# Substitutions in a minibinder against bis(5'-adenosyl)-triphosphatase

The target is bis(5'-adenosyl)-triphosphatase from asterids.

Target sequence: MEATSYMFGPYKIDKKEVFYSTDFSYALVNLRPLLPVHVLVCPRREVQRFAELTTDETSDLWITAQKVGKQLESYHKASSLTFTIQDGPQAGQTVPHVHIHIIPRKSGDFEKNDEIYDALDVKEKEMKQSLDLDKERKDRSIEEMAEEADEYRKLF

Starting binder: SEIEKEIKLAYSQFALMMEDFLTVMQHYLDQGDEEKYKKLKELGLKYVDKFFKLAKKYLKSGDAEKFKEKTQKLFSEFAKEMQEILNQ

All structures and effects on binding described here are computed, not measured.

## Round 1

The starting design, the first template, receives D20→Y and L29→N in helix 1. D20 hydrogen-bonds to target H99, and L29 rests against target L133 and D134.

Predicted binding is much weaker. Y20 lies against target F8, Y11, T94 and V95 but loses the hydrogen bond, while N29 only grazes L133. The added aromatic surface may be a poor trade for a polar partner to histidine.

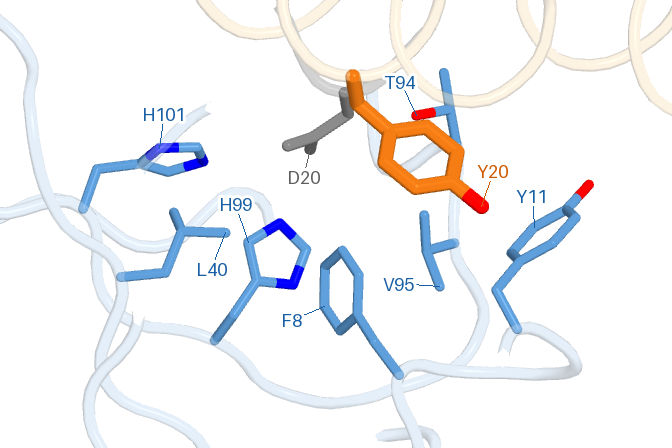
D20→Y near target F8, Y11 and H99, with the old side chain gray, the new one orange and target residues blue. Each close-up shows one of several predicted models, with close polar atoms joined by dashes; some don't hold up in repeat predictions, and the text doesn't count them.

## Round 2

Q13→H and L16→A alter helix 1. Q13 hydrogen-bonds to target Q86 through backbone and to the backbone of target A91; L16 touches target L35, Q86 and H101.

Predicted affinity rises, and this design becomes the template. H13 keeps both bonds and adds packing and another hydrogen bond with Q86. A16 touches only H101, and binder S12 now bonds to target R105. The smaller alanine may let the helix settle better, though the histidine could also contribute.

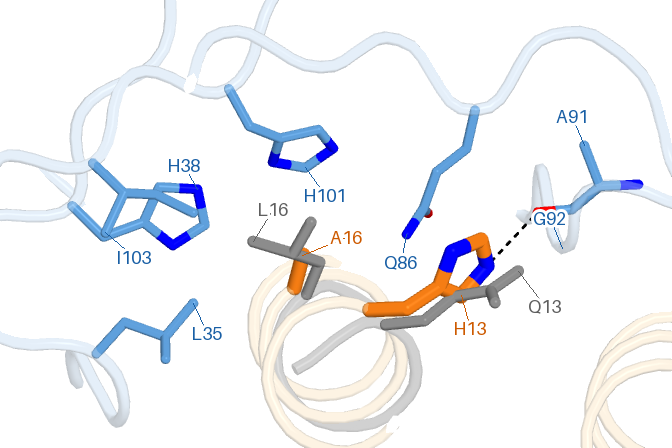
Q13→H and L16→A beside target L35, Q86, A91 and H101.

## Round 3

This round tests H13→R and S76→D. H13 engages target Q86 and A91, while S76, in helix 3, hydrogen-bonds to target Q90.

The pair underperforms in silico. R13 retains only the backbone bond to Q86, and D76 hardly reaches Q90. Both charged replacements give up hydrogen bonds to uncharged partners, a plausible cause.

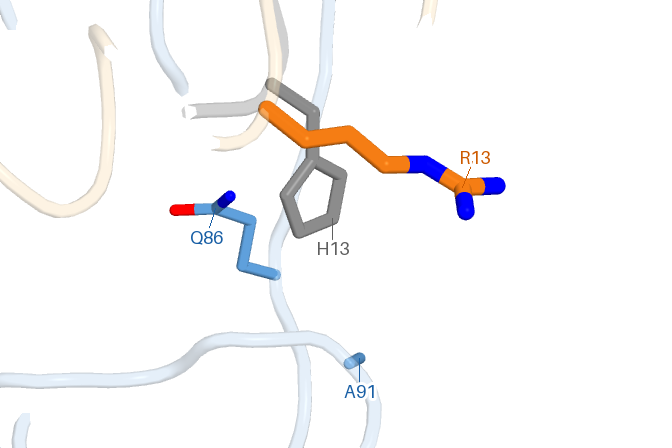
H13→R with target Q86 and A91.

## Round 4

Helix 2 takes Y37→R and K41→N. Y37 packs and hydrogen-bonds with target L133 and D134; K41 forms salt bridges with target D132 and D134.

Predicted binding is essentially unchanged, so the template stays. R37 finds no lasting partner, and N41 merely brushes target L131. Losing so much at no evident cost suggests that contacts with this acidic loop contribute little.

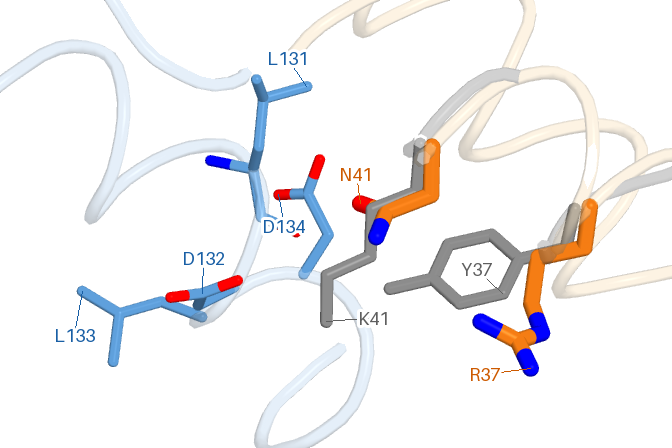
Y37→R and K41→N beside target L131 to D134.

## Round 5

The substitutions are K8→F, V24→I and K56→R. K8 touches target F110 and bonds to its backbone, and V24 meets target Y11. K56, in helix 2, lies on target L120 and pairs with target D121 and E124.

Together they are predicted to weaken binding. F8 contacts target R105 and F110 without the hydrogen bond, I24 adds target T94 and V95, and R56 keeps the salt bridges but leaves L120. The lost bond or crowding by the branched isoleucine could be responsible.

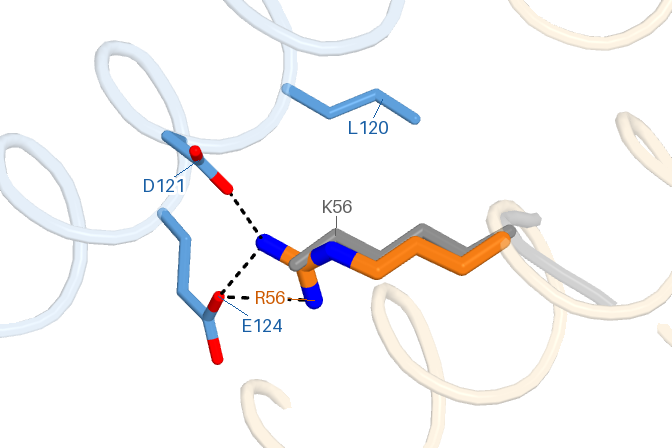
K56→R near target L120, D121 and E124.

## Round 6

E19→T is paired with V48→M. E19 hydrogen-bonds to target N30 and H38 and to the backbone of target L34 and L35. V48, in helix 2, sits against target M127 and K128.

Predicted affinity holds level, and neither is kept. T19 still touches N30 and H38 and bonds to the L34 backbone, while M48 adds target E124. A small hydroxyl side chain may supply enough of what this loop needs.

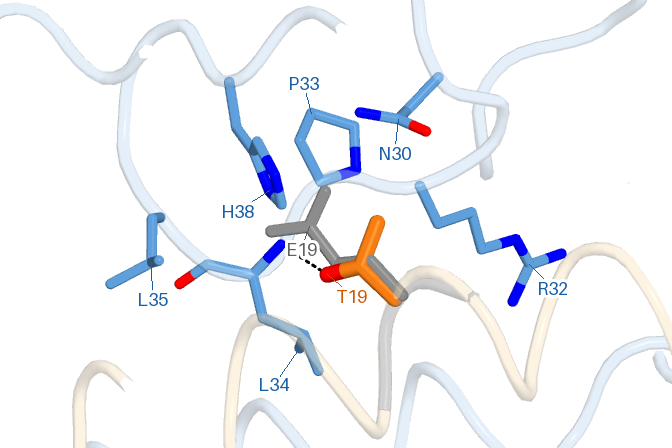
E19→T at target N30, L34, L35 and H38.

## Round 7

Here H13→Q joins D49→E and A79→V. H13 bonds to target Q86 and A91, D49 sits near target E124 and pairs with target K128, and A79, in helix 3, touches target G92.

The design matches the template in silico and does not replace it. Q13 keeps only its backbone bond to Q86, E49 preserves the salt bridge, and V79 adds target P89 and Q93. Either these gains offset the histidine's loss, or alanine mattered more in round 2.

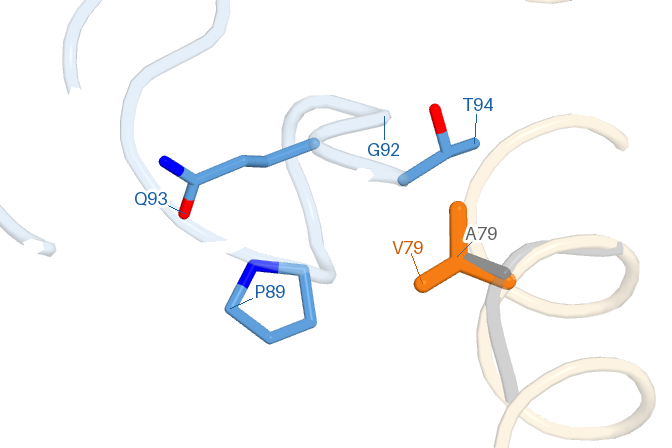
A79→V against target P89, G92 and Q93.

## Round 8

Y11→G and E19→H both fall in helix 1. Binder Y11 spans target L35, F110, K123 and M127, and E19 bonds to the target loop around L34.

Predicted affinity falls sharply. G11 has no stable contact, and H19 touches target N30 and L40 without hydrogen bonds. Removing the aromatic ring probably leaves a gap, and glycine tends to destabilize helices, but the lost bonds may matter too.

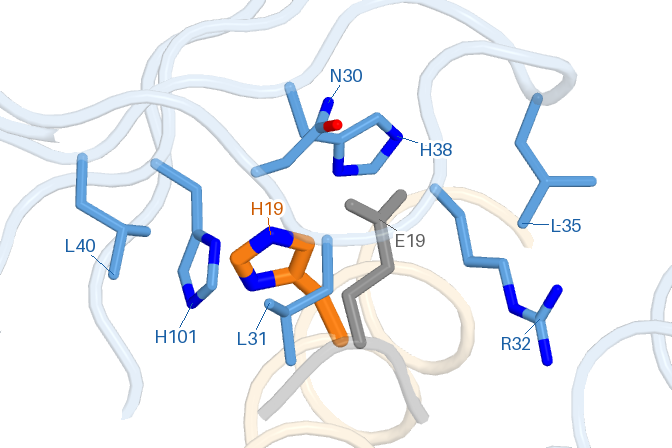
E19→H among target N30, L35, H38 and L40.

## Round 9

The template receives V24→M, L29→F and L59→Q. V24 touches target Y11, L29 touches target L133 and D134, and L59, in helix 2, covers target I116 and Y117.

Predicted binding is weaker. M24 adds target V95 and F29 keeps the same partners, although binder Y37 loses a hydrogen bond to D134. Q59 lets go of I116, so a polar side chain may suit this hydrophobic patch poorly.

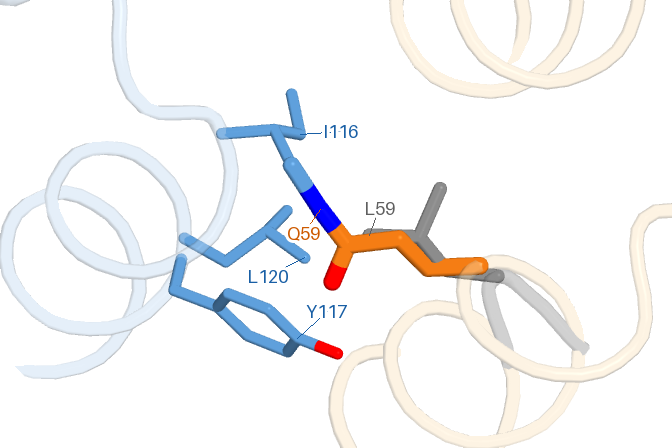
L59→Q near target I116, Y117 and L120.

## Round 10

K8→F is combined with A16→L and K60→W. K8 bonds to the backbone of target F110, A16 touches target H101, and K60 grazes target Y117.

This set underperforms by a wide margin in silico. F8 again lacks the hydrogen bond, and W60 gains nothing. L16 contacts target L35, H38, H101 and I103, yet binder E4 and I7 leave target I116, and binder S12 loses target R105. Leucine may wedge the helix outward, consistent with round 2, though it is not tested alone.

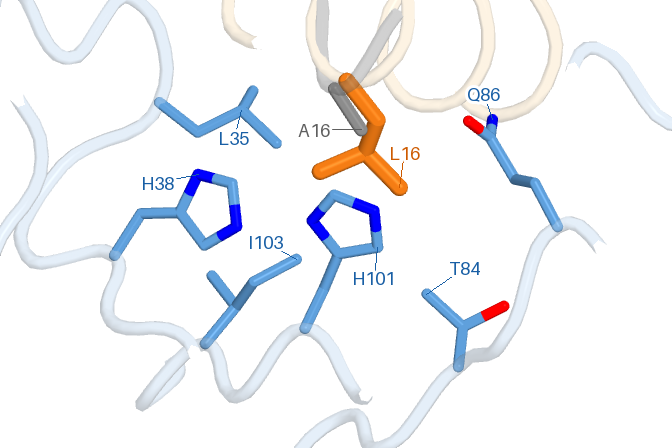
A16→L among target L35, H38, H101 and I103.

## Round 11

The substitutions are S12→L, L29→N and K56→R. S12 hydrogen-bonds to target R105, L29 rests on target L133 and D134, and K56 meets target L120, D121 and E124.

Predicted binding is stronger, and all three enter the template. L12 trades the hydrogen bond for packing against target L35, T82 and I103. N29 scarcely touches L133, and R56 keeps both salt bridges. Burying leucine is the likeliest gain, since the other two add no contacts. Their presence here also points suspicion toward their companions in rounds 1 and 5.

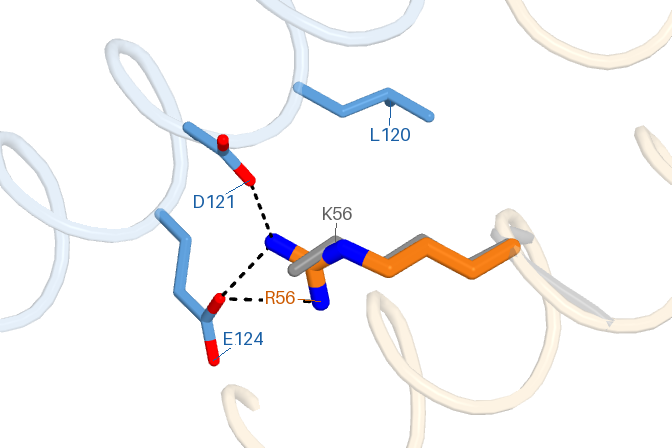
K56→R beside target L120, D121 and E124.

## Round 12

M17→D and D20→E sit a turn apart in helix 1. M17 lies against target G92, and D20 bonds to target H99.

The pair is predicted to weaken binding and is dropped. E20 hydrogen-bonds to target T94, H99 and H101, but D17 makes only glancing contacts, and binder H13 loses its backbone bonds with target Q86 and A91. A charge replacing methionine, or the longer glutamate, may shift the helix enough to outweigh the new bonds.

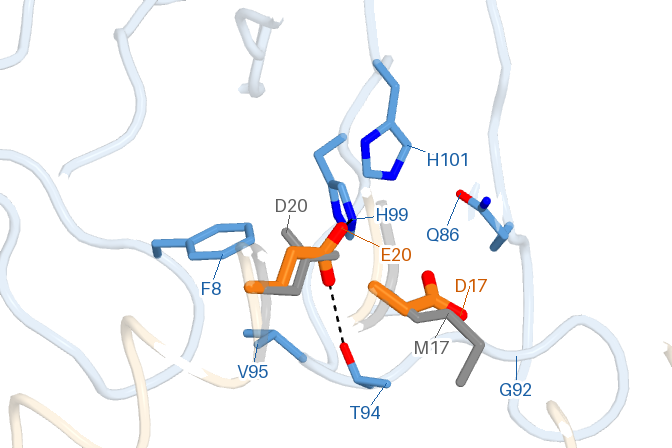
M17→D and D20→E near target G92, T94, H99 and H101.

## Round 13

F14→M and F52→Y face the same target helix. F14 touches target M127, while F52, in binder helix 2, spans target L120, K123, E124 and M127.

The design outperforms the template in silico and replaces it. Both residues keep their partners, and binder M18 regains M127, though binder E19 loses its bond to target N30. The contacts do not clearly explain the gain. Flexible methionine may fit more easily, or tyrosine's hydroxyl may suit the charged neighbors.

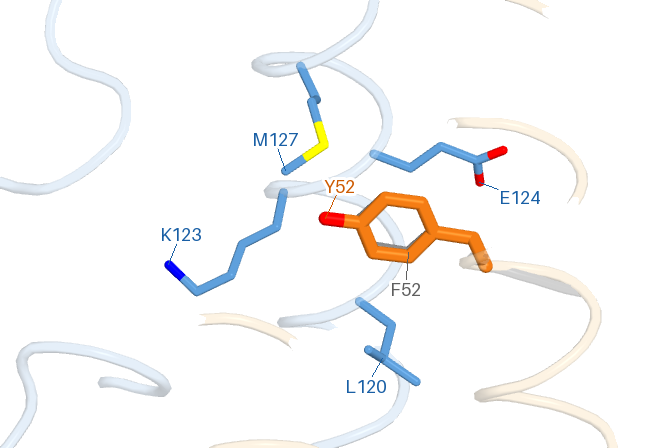
F52→Y against target L120, K123, E124 and M127.

## Round 14

This round tests M14→W, H27→Y and L59→K. M14 touches target M127, H27 touches target Y11, and L59 covers target I116 and Y117.

Predicted affinity falls steeply. W14 and Y27 keep their partners, but K59 loses I116, as glutamine did. Binder Y11 leaves target L35, and binder K8 loses a salt bridge to target E111. Tryptophan's bulk may displace helix 1, compounding the lost hydrophobic contact at 59.

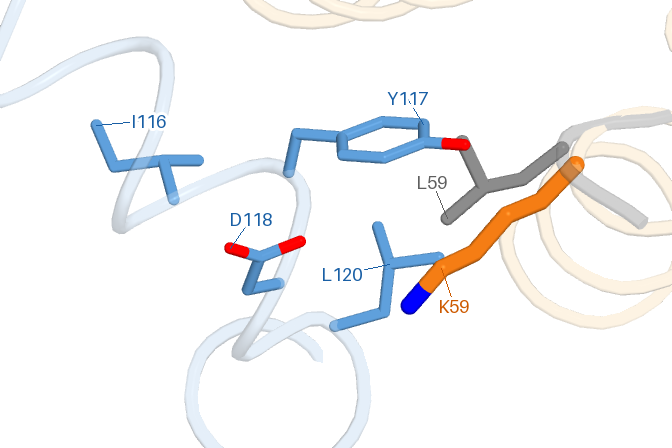
L59→K near target I116, Y117 and L120.

## Round 15

A15→G accompanies D49→A. A15 nestles against target L34 and L35, and D49 lies close to the like-charged target E124.

Predicted binding is far weaker. G15 only skims the leucines, and A49 barely reaches E124. Removing a repulsion would be expected to help, so the lost methyl group and glycine's flexibility are the likelier causes.

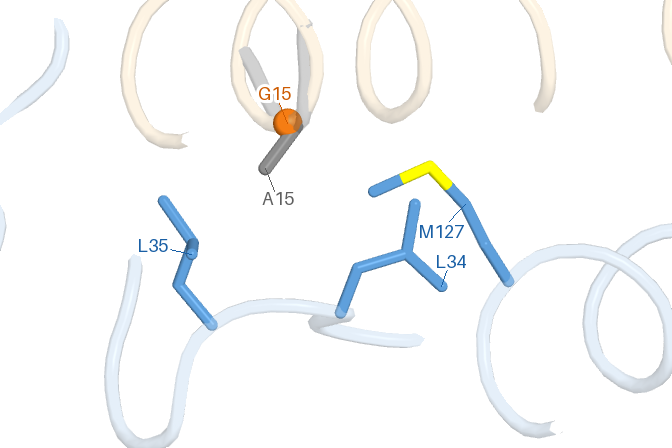
A15→G beside target L34, L35 and M127.

## Round 16

Helix 1 takes L12→M and E19→V. L12 now touches target L35 and R105; E19 touches target N30, P33 and H38 and bonds to the backbone of target L34.

These substitutions underperform in silico and are not kept. M12 adds target T82 and I103, while V19 keeps N30 and H38 but cannot make the side-chain hydrogen bond. Similarly sized threonine kept that bond and was tolerated, suggesting that it matters.

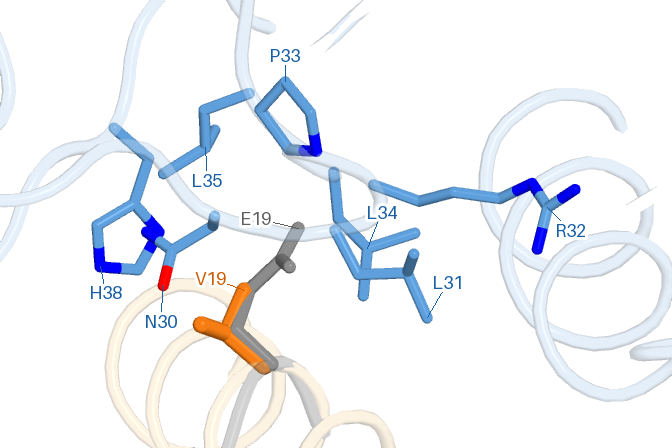
E19→V near target N30, P33, L34 and H38.

## Final design

The best design comes from round 13 and carries S12→L, Q13→H, F14→M, L16→A, L29→N, F52→Y and K56→R. Its predicted binding is much stronger than the starting design's, and its interface is modelled with confidence.

Final binder: SEIEKEIKLAYLHMAAMMEDFLTVMQHYNDQGDEEKYKKLKELGLKYVDKFYKLARKYLKSGDAEKFKEKTQKLFSEFAKEMQEILNQ

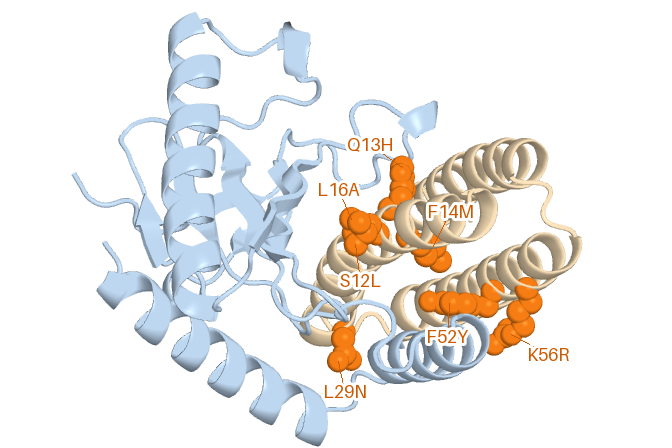
The final complex, with the target pale blue, the binder pale orange and side chains that differ from the start as orange spheres.

## What the target wants

Substitutions were always tested in combination, so these preferences are inferences. The predictions favor a closely fitted helix 1, with an aromatic ring at binder position 11, leucine at 12 and alanine at 15 around target L35. They also favor alanine at 16 facing target H101, and methionines at 14 and 17.

The favored polar contacts are histidine or glutamine at binder 13 for target Q86, a residue at 19 that bonds to the target L34 backbone, and aspartate at 20 for target H99. On binder helix 2, the predictions favor tyrosine at 52 against target L120 and M127, a positive charge at 56 for target D121 and E124, and leucine at 59 over target I116. Binder positions 37 and 41 appear tolerant.

The predictions disfavor designs with glycine at binder 11 or 15, phenylalanine at 8, greater bulk at 14, 16, 20 or 24, a charge at 13 or 17, or a polar residue at 59. Extra contacts often fail to raise predicted affinity when existing ones are lost along the way.